# Swapping side chains on an antibody against a YdhG-like protein

The target was a bacterial YdhG-like domain-containing protein.

Target sequence: MKELDHPLKKEVEVVRRLILGVDPEIREGIKWNAPSFRTTEHFATFNLRAKDRIRLILHFGAKVKATAKEGIEVADPSGLLEWLARDRCLVSFSDKNDVEAKRGALEAVIREWMRWV

Starting antibody Fv, with VH and VL each numbered sequentially: VH: DVQLQESGPSLVKPSQTLSLTCSVTGDSVADRMWSWIRKFPGNRLEYMGYVNRGGYTFYNPSLKSRISITRDTSKNQYYLDLNSVTTEDTATYYCANGQLAYWGQGTLVTVSA VL: DIVLTQSPATLSVTPGNSVSLSCRASQSIYENLHWYQQKSHESPRLLIKYASERMSGIPSRFRGRGRGTRFRLSINSVETEDFGMYFCQQSSRQPKTFGGGTKLEIK

Computed backbone of the complex, before any changes:
Amino acid sequence: MKELDHPLKKEVEVVRRLILGVDPEIREGIKWNAPSFRTTEHFATFNLRAKDRIRLILHFGAKVKATAKEGIEVADPSGLLEWLARDRCLVSFSDKNDVEAKRGALEAVIREWMRWV
Amino acid sequence: DVQLQESGPSLVKPSQTLSLTCSVTGDSVADRMWSWIRKFPGNRLEYMGYVNRGGYTFYNPSLKSRISITRDTSKNQYYLDLNSVTTEDTATYYCANGQLAYWGQGTLVTVSA
Amino acid sequence: DIVLTQSPATLSVTPGNSVSLSCRASQSIYENLHWYQQKSHESPRLLIKYASERMSGIPSRFRGRGRGTRFRLSINSVETEDFGMYFCQQSSRQPKTFGGGTKLEIK
């Protein structure tokens, strides 16, 4: 399994559980060959290509992208988000301590991001 | 057709609280993210923070212990409070939308004894 | 914080000539770079969003380009109304930050 090849697979599991715990309607699947999370559409997907960190991409499905083309207004009080484009952003975690430090901020961002989905 | 206008005192004494109001027309304060920005003498711009449609705020860490951004959706206004000001807080203060596309005209606030 | 360094600090130009303004970011901001014009006694005016998207009503002589850490604003055939301050601004990470500005002045 891909989990055996990633140095941070325990931390990936922690983040996975955090996301699933935000709302009972969140379902897990596979997108871009990685764990992904959805309600109606996928909105958060891991990128596990880097070995020294975990990346989580917040995004939209095809139908919602048209409504987000002007930019997304999501609160980020702790500076968690790195915007890749007007409708996609990146959250990174370097180790277990970093995941724990960002736990509350991640949960809040996921909850707000889902309002746009 | 979105318009923003700052109002408040032009002179504030050191150690007091600087309080400004932004009045918004042509859009609902409840539905968007709204920002405060200031421009110091010498043309340096500083993003101060925002309040978003969910009522969450962000404050520039350079200001976080002194700044508060609030809103009153029934008046279609949002507010800046900056505590414990010094002469270094003398600047032109702007309100703007979240993406900084629409700006108020700006108000000069001088902090002087 | 992401530092935006604008150069040159001042550009002196004769109307009709073309100029190019530079903005460099201390880390990649992808295309999350925006350009503003500010004339004396006016508020900033958004010219270009997301590196290259000209706002409605902005003359075609204004062109933006770049991605990553290096960005430029070109003004072809400068007109007298173009003189003033120009700022770049990034929205990739909070806090949003501005460059120190380039003053465009008549030669």
């Amino acid at each position: 399994m891909k989990e055996l090849d990633h140095p941070l697979k325990k931390e990936v599991e922690v983040v996975r559980r955090l996301i699933l715990g935000v709302d009972p309607e969140i379902r897990e699947g596979i997108k871009w060959n990685a764990p992904s999370f959805r309600t109606t559409e996928h909105f958060a997907t891991f990128n596990l290509r880097a070995k020294d960190r975990i990346r989580l991409i917040l995004h939209f499905g095809a139908k919602v992208k048209a409504t987000a083309k002007e930019g997304i207004e999501v609160a980020d009080p702790s500076g968690l988000l790195e915007w890749l484009a007007r409708d996609r952003c990146l959250v990174s975690f370097s180790d277990k301590n970093d995941v724990e430090a960002k736990r509350g901020a991640l949960e809040a961002v996921i909850r707000e991001w889902m309002r746009w989905v | 057709d979105v318009q923003l206008q700052e109002s408040g005192p032009s002179l504030v004494k050191p150690s007091q609280t600087l309080s400004l109001t932004c009045s918004v027309t042509g859009d609902s304060v409840a539905d968007r993210m709204w920002s405060w920005i200031r421009k110091f003498p010498g043309n340096r711009l500083e993003y101060m923070g925002y309040v978003n449609r969910g009522g969450y705020t962000f404050y520039n860490p350079s200001l976080k212990s002194r700044i508060s951004i609030t809103r009153d959706t029934s008046k279609n206004q949002y507010y800046l409070d900056l505590n414990s000001v010094t002469t270094e807080d003398t600047a032109t203060y702007y309100c703007a939308n979240g993406q900084l596309a629409y700006w108020g005209q700006g108000t000069l606030v001088t902090v002087s004894a | 914080d992401i530092v935006l360094t604008q150069s040159p600090a001042t550009l002196s130009v004769t109307p009709g000539n073309s100029v190019s303004l530079s903005c460099r970011a201390s880390q990649s901001i992808y295309e999350n770079l925006h350009w503003y014009q500010q004339k004396s006694h006016e508020s900033p005016r958004l010219l270009i969003k997301y590196a290259s998207e000209r706002m409605s009503g902005i003359p075609s002589r204004f062109r933006g380009r770049g991605r990553g850490t290096r960005f430029r604003l070109s003004i072809n055939s400068v007109e007298t109304e173009d003189f003033g301050m120009y700022f770049c601004q990034q929205s990739s990470r909070q806090p949003k930050t501005f460059g120190g500005g380039t003053k465009l002045e008549i030669k």

All structures and outcomes here are computed predictions, so experiments might tell a different story.

## 1. VH arginine 53 to tyrosine

Swapping VH arginine 53 to tyrosine, in CDR-H2, left the ranking about level. The arginine had rested against the target's Trp116. The tyrosine instead lay against the target's helical Glu112 and Arg115, hydrogen bonding to Glu112 and to the backbone of Ala75.

VH Tyr56 also picked up contact with Glu112, but VH Asn52 lost its hydrogen bond there and VH Tyr50 came away from Ala75. Gains and losses may have cancelled, and the starting sequence remained the working design.

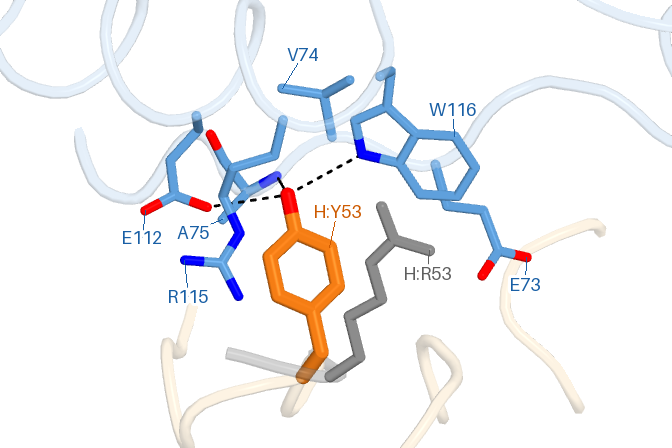
VH arginine 53 to tyrosine near the target's Ala75, Glu112, Arg115 and Trp116, with the old side chain gray, the new one orange and target residues blue. The close-ups each come from a single predicted structure, whose polar contacts are dashed; the text counts only contacts that most of the models share.

## 2. VL arginine 93 to lysine

In CDR-L3, changing VL arginine 93 to lysine was predicted to be harmless, though no real help. Arginine had packed against Glu82, on a strand of the target, and formed a salt bridge with it. Lysine kept the packing and the positive charge without the bridge, which suggested that the bridge itself was dispensable. Arg93 stayed.

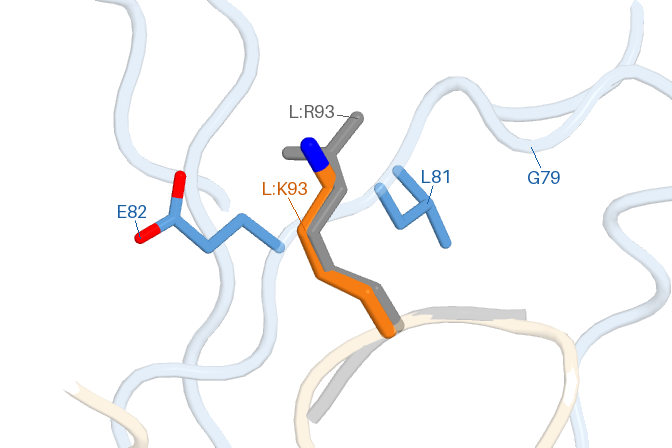
VL arginine 93 to lysine beside the target's Leu81 and Glu82.

## 3. VH arginine 32 to glycine and VH asparagine 52 to phenylalanine

This variant paired VH arginine 32 to glycine, in CDR-H1, with VH asparagine 52 to phenylalanine, in CDR-H2, and the modelled interaction got stronger. Position 32 only grazed the target's Glu73 with either residue. At position 52, asparagine had touched the target's Ala75 and hydrogen bonded to Glu112, whereas phenylalanine spread across the loop residues Glu73, Val74 and Ala75.

Nearby, VH Arg53 gained a salt bridge to Glu112 and packing against Arg115, and VH Gln99 gained a backbone hydrogen bond to Glu73. VH Tyr50 lost touch with Ala75. A ring covering the loop's nonpolar surface was a plausible source of the gain, but this variant alone could not separate the swaps. Both entered the working design.

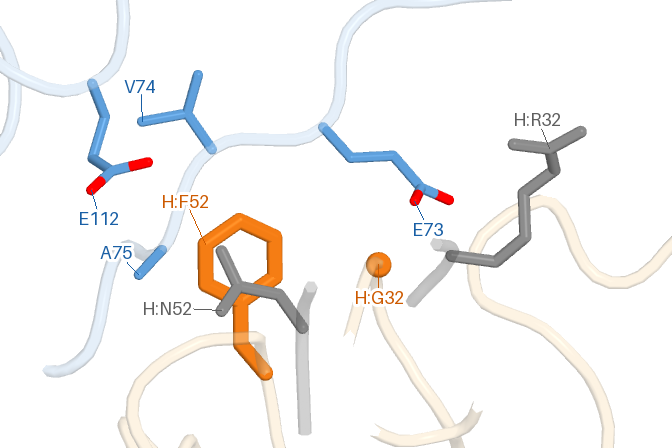
VH asparagine 52 to phenylalanine and VH arginine 32 to glycine, with the target's Glu73, Val74, Ala75 and Glu112.

## 4. VL tyrosine 30 to glutamate

Replacing VL tyrosine 30 with glutamate, in CDR-L1, gave a variant that was far inferior by the score. Tyrosine had lain across the target's Glu82 and Leu84 while hydrogen bonding to Glu82. Glutamate retained only the Leu84 contact. Losing the ring and hydroxyl probably hurt, and a negative charge was likely a poor neighbor for an acidic residue. The swap was dropped.

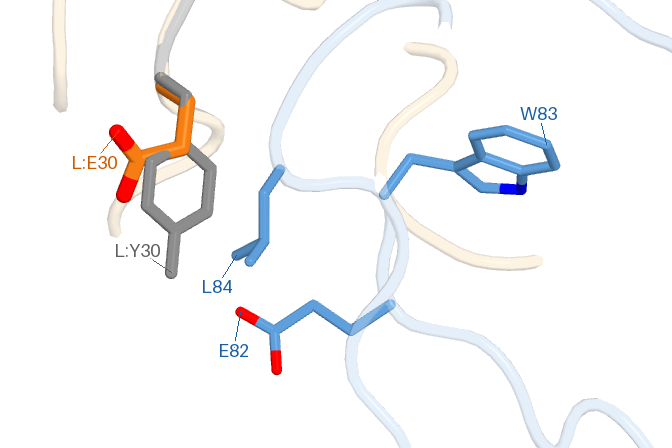
VL tyrosine 30 to glutamate, with the target's Glu82, Trp83 and Leu84.

## 5. VL asparagine 32 to tyrosine

With VL asparagine 32 changed to tyrosine, also in CDR-L1, the design ranked far worse. Asparagine had hydrogen bonded to the backbone of the target's Trp83. The tyrosine variant could not be placed on the target with confidence, leaving no reliable contacts to compare. A large ring may simply not have fitted so close to the strand. The working design kept Asn32.

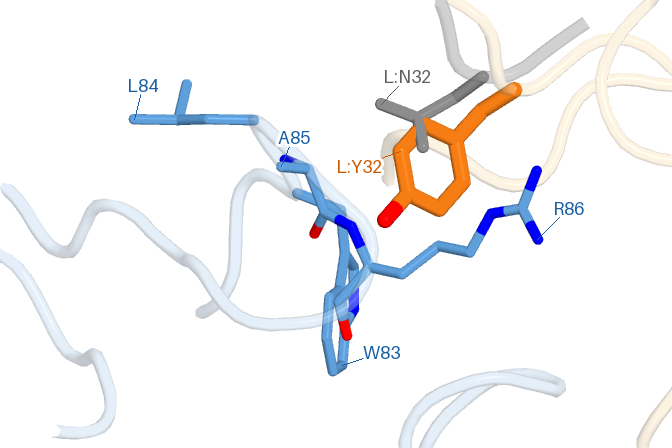
VL asparagine 32 to tyrosine near the target's Trp83, Leu84, Ala85 and Arg86.

## 6. VH glycine 98 to arginine and VL tyrosine 30 to histidine

Together, VH glycine 98 to arginine in CDR-H3 and VL tyrosine 30 to histidine in CDR-L1 were predicted to be harmful. Glycine had hardly reached the target's Glu73. Arginine packed against it, formed a salt bridge with it and hydrogen bonded to the backbone of the target's Glu70 and Gly71, although VH Gln99 lost its backbone bond to Glu73.

Histidine preserved the hydrogen bond to the target's Glu82 and the contact with Leu84, but no longer packed against Glu82. That loss echoed the glutamate variant, yet either swap could have been responsible. Neither was kept.

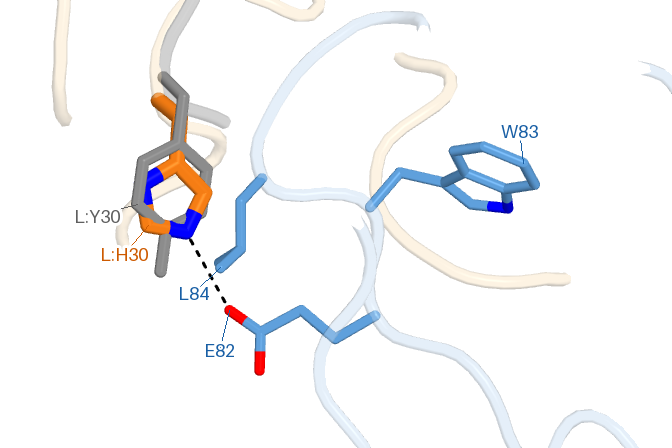
VL tyrosine 30 to histidine, with the target's Glu82, Trp83 and Leu84.

## 7. VL arginine 93 to lysine

VL arginine 93 to lysine was tried again, now on the design carrying VH Gly32 and Phe52, and the modelled interaction was essentially unchanged. As before, lysine packed against the target's Glu82 without arginine's salt bridge. VL Asn32 added some packing against the target's Trp83, to no clear benefit, and the arginine was retained.

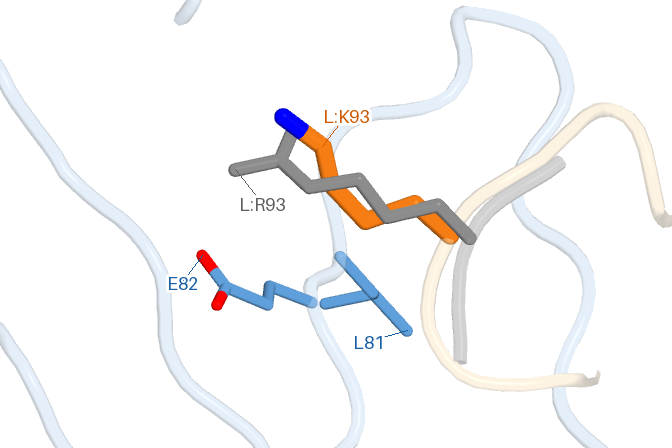
VL arginine 93 to lysine next to the target's Leu81 and Glu82.

## 8. VH glutamine 99 to asparagine

Shortening VH glutamine 99 to asparagine, in CDR-H3, made the design neither superior nor inferior by the score. The backbone hydrogen bond to the target's Glu73 survived, while the packing against that residue disappeared. A main-chain bond needs no particular side-chain length, and the lost packing apparently mattered little. Gln99 remained.

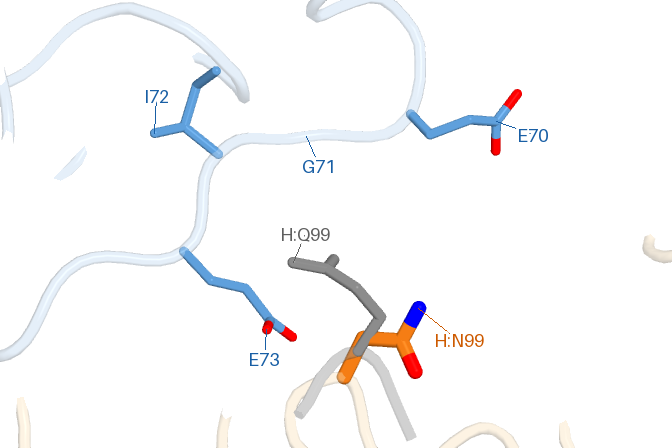
VH glutamine 99 to asparagine beside the target's Glu70, Gly71, Ile72 and Glu73.

## 9. VH methionine 33 to tyrosine

The modelled interaction got weaker when VH methionine 33, in CDR-H1, became tyrosine. Methionine had packed against the target's Glu73. Tyrosine did so too, and also reached Val74 and hydrogen bonded to its backbone, while VH Gln99 lost its backbone bond to Glu73.

The contacts did not readily explain the decline. Perhaps a rigid ring suited this loop less well than a flexible chain. Methionine was kept.

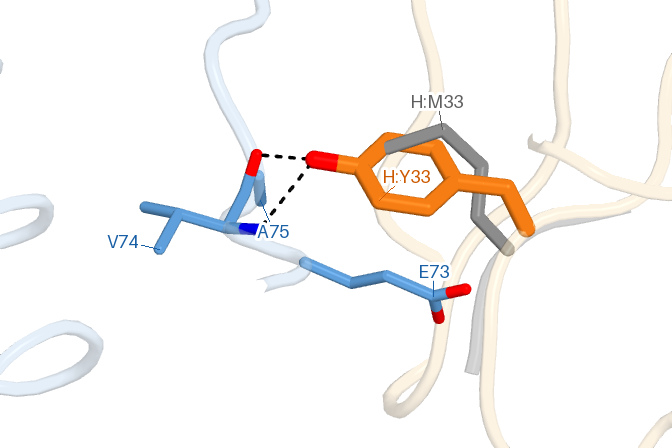
VH methionine 33 to tyrosine, with the target's Glu73, Val74 and Ala75.

## 10. VL asparagine 32 to valine

Changing VL asparagine 32 to valine, in CDR-L1, was predicted to be helpful. The hydrogen bond to the target's Trp83 backbone gave way to packing along Trp83, Leu84 and Ala85. In addition, VL Glu31 came against the target's Ala85, and VL Gln94 hydrogen bonded to the backbone of its Asp76.

This nonpolar stretch of strand seemed to suit a compact hydrophobic side chain better than either a polar amide or a bulky tyrosine. Val32 joined the working design.

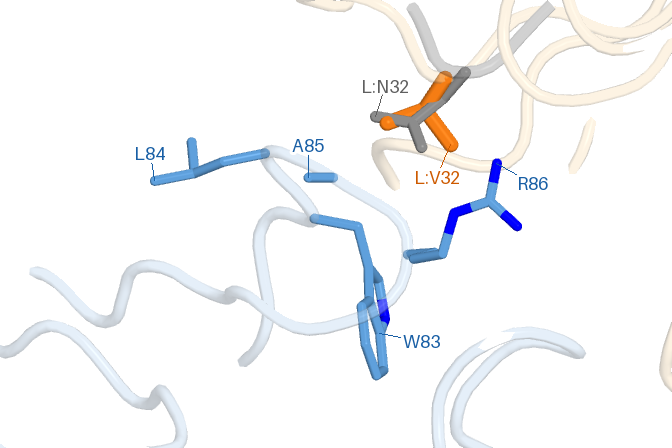
VL asparagine 32 to valine, with the target's Trp83, Leu84, Ala85 and Arg86.

## 11. VH phenylalanine 58 to tyrosine

Adding a hydroxyl in CDR-H2, by swapping VH phenylalanine 58 to tyrosine, did not move the ranking appreciably. Phenylalanine had only brushed the target's Asp76 and Pro77. Tyrosine settled against Pro77, while VH Gln99 lost its packing on the target's Glu73. Aromatic rings often sit well on proline, but this pairing brought no net gain and was not adopted.

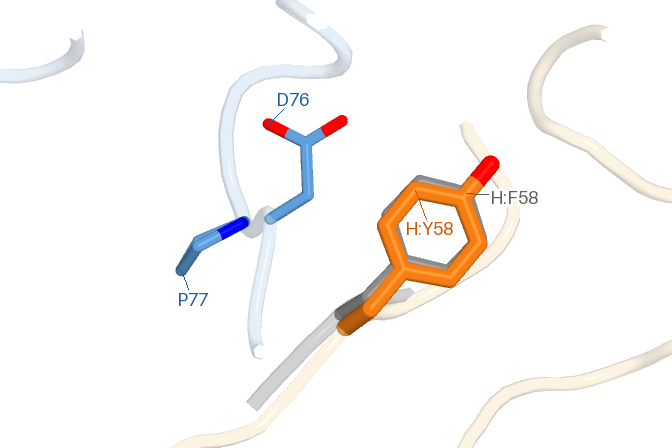
VH phenylalanine 58 to tyrosine near the target's Asp76 and Pro77.

## 12. VH glycine 32 to arginine

Returning VH glycine 32 to arginine, the original CDR-H1 residue, proved superior by the score. Neither residue did more than skim the target's Glu73. VH Met33 gained packing against Glu73, while VH Gln99 lost its hydrogen bonds and packing there.

Direct contacts offered little explanation. Arginine may have steadied the CDR or supplied favorable charge near the target's acidic Glu70 and Glu73. It was carried forward, and the result suggested that Phe52 had driven the gain in variant 3.

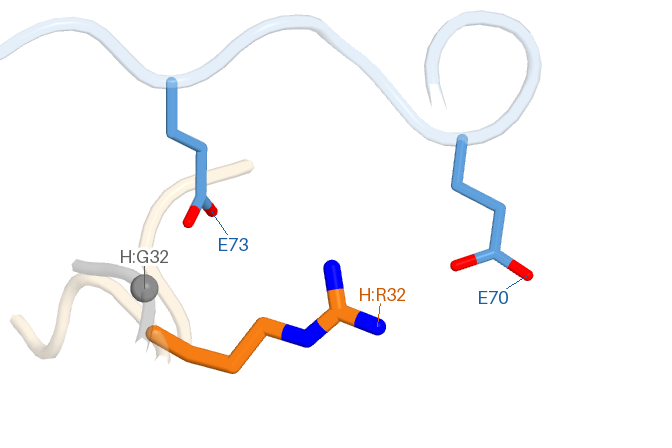
VH glycine 32 to arginine, with the target's Glu70 and Glu73.

## 13. VH glutamine 99 to phenylalanine

Swapping VH glutamine 99 to phenylalanine was predicted to be harmless, with no advantage. By now the glutamine sat only loosely beside the target's Glu70 through Glu73, and the ring packed against Gly71, Ile72 and Glu73. Since neither a smaller nor a larger residue had mattered, this CDR-H3 position appeared permissive. The working design was unchanged.

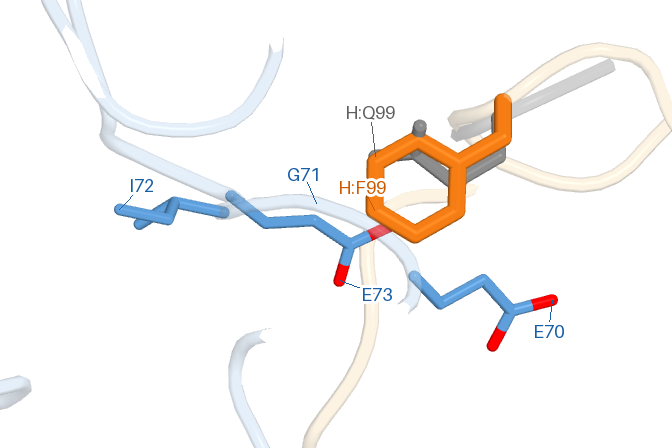
VH glutamine 99 to phenylalanine alongside the target's Glu70, Gly71, Ile72 and Glu73.

## 14. VL arginine 93 to glutamate

After VL arginine 93 was swapped to glutamate, the design ranked worse. The salt bridge and packing with the target's Glu82 were replaced by two negative charges close together, and VL Gln94 lost its bond to the target's Asp76 backbone. Lysine had given up the salt bridge without penalty, so repulsion was a likelier cause than the missing bridge. The swap was discarded.

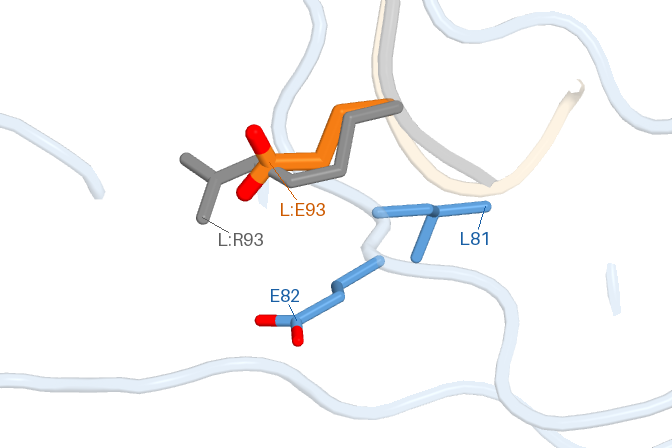
VL arginine 93 to glutamate beside the target's Leu81 and Glu82.

## 15. VH methionine 33 to tryptophan and VL tyrosine 50 to lysine

Combining VH methionine 33 to tryptophan with VL tyrosine 50 to lysine made the modelled interaction much weaker. Met33, in CDR-H1, had packed against the target's Glu73 and bonded to it through the backbone. VL Tyr50, in CDR-L2, had lain against the target's Arg86.

No dependable binding arrangement emerged for the variant. Tryptophan may have crowded the loop, and lysine may have been repelled by Arg86, but their effects could not be separated. Both were left behind.

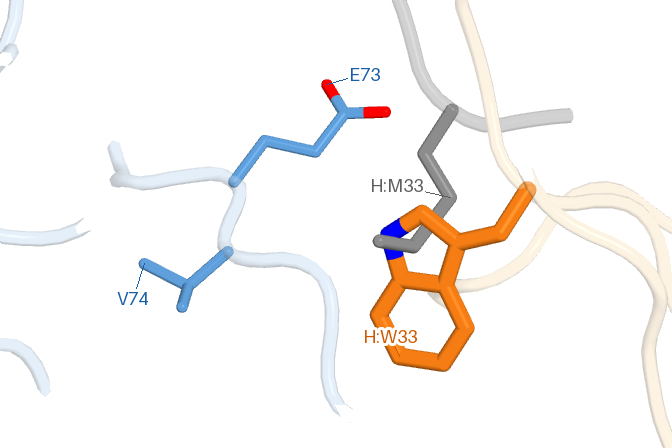
VH methionine 33 to tryptophan near the target's Glu73 and Val74.

## 16. VH arginine 53 to tyrosine and VL valine 32 to asparagine

A variant with both VH arginine 53 to tyrosine and VL valine 32 to asparagine was inferior by the score. In CDR-H2, tyrosine traded the salt bridge to the target's Glu112 for a hydrogen bond and packing. It stayed against the target's Arg115 and removed the like-charge pairing there.

In CDR-L1, asparagine regained its bond to the target's Trp83 backbone but gave up valine's packing on Trp83 and Leu84. VL Gln94 also lost its bond to the target's Asp76. Tyr53 had been neutral in an earlier background and Val32 helpful, so losing valine was the likelier cause. Neither swap was retained.

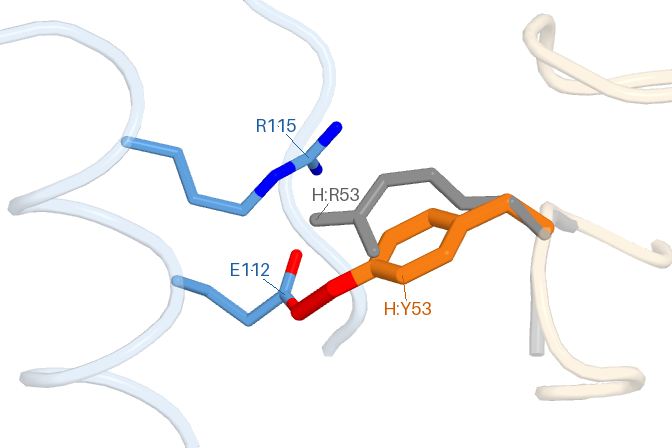
VH arginine 53 to tyrosine, with the target's Glu112 and Arg115.

## 17. VL serine 91 to threonine

VL serine 91 to threonine, in CDR-L3, ranked about even with the working design. Both residues made only glancing contact with the target's Trp83, so the added methyl group probably had little to engage. Serine stayed.

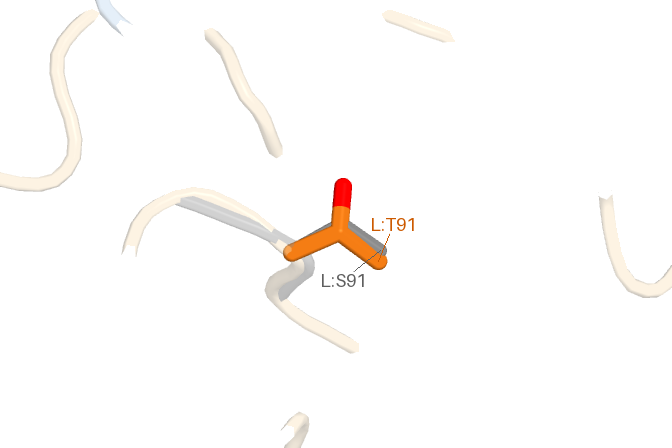
VL serine 91 to threonine, with no target residue close enough to be drawn.

## 18. VH threonine 57 to isoleucine

The modelled interaction held steady when VH threonine 57, in CDR-H2, was swapped to isoleucine. Each was at the very edge of contact with the target's Pro77, though neighboring VH Tyr56 gained packing against the target's Glu112. Extra hydrophobicity apparently offered little this far out, and threonine was kept.

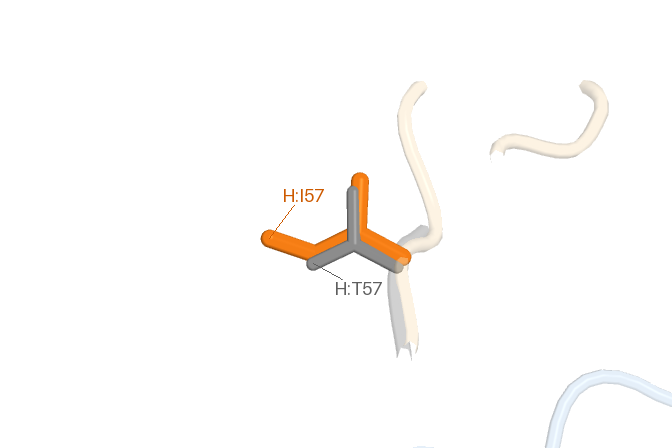
VH threonine 57 to isoleucine, with no target residue near enough to appear.

## The final design and what the target wants

The best design came from variant 12. It ranked far better than the start and had a confidently predicted interface, yet differed only by VH asparagine 52 to phenylalanine and VL asparagine 32 to valine.

Final sequence: VH: DVQLQESGPSLVKPSQTLSLTCSVTGDSVADRMWSWIRKFPGNRLEYMGYVFRGGYTFYNPSLKSRISITRDTSKNQYYLDLNSVTTEDTATYYCANGQLAYWGQGTLVTVSA VL: DIVLTQSPATLSVTPGNSVSLSCRASQSIYEVLHWYQQKSHESPRLLIKYASERMSGIPSRFRGRGRGTRFRLSINSVETEDFGMYFCQQSSRQPKTFGGGTKLEIK

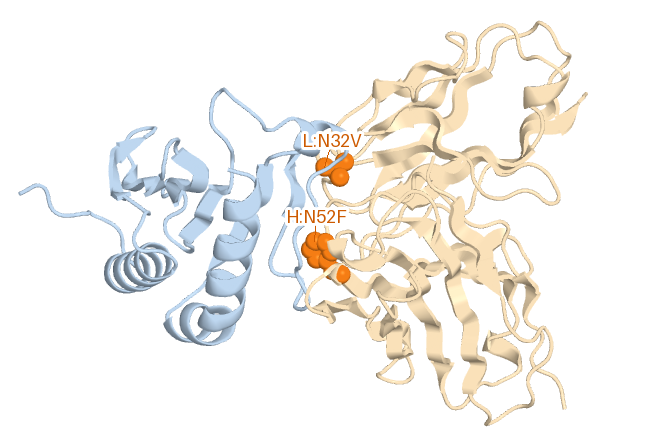
The whole final complex, with the target pale blue, the binder pale orange and the side chains that differ from the start as orange spheres.

The predictions favored well-fitted nonpolar side chains on two patches of the target. The loop from Glu73 to Ala75 suited an aromatic ring at VH 52, supported by flexible VH Met33 and by VH Tyr56. The strand from Glu82 to Leu84 suited compact valine at VL 32 and tyrosine at VL 30, with VL Ser92 hydrogen bonding to the target's Trp83 backbone.

Around these patches, the predictions favored a positive residue at VL 93 facing the target's Glu82, and arginine over glycine at VH 32. The final model also paired VH Arg53 with the target's Glu112, VL Tyr50 and Glu53 with its Arg86, and VH Tyr50 and VL Gln94 with its Asp76 backbone. VH 57, 58 and 99 and VL 91 tolerated the swaps tried without benefiting.

The predictions argued against acidic residues at VL 30 or 93, near the target's Glu82, and against bulky rings at VL 32 or VH 33. Extra contacts alone were no guarantee of stronger predicted binding: size and charge also had to suit the patch.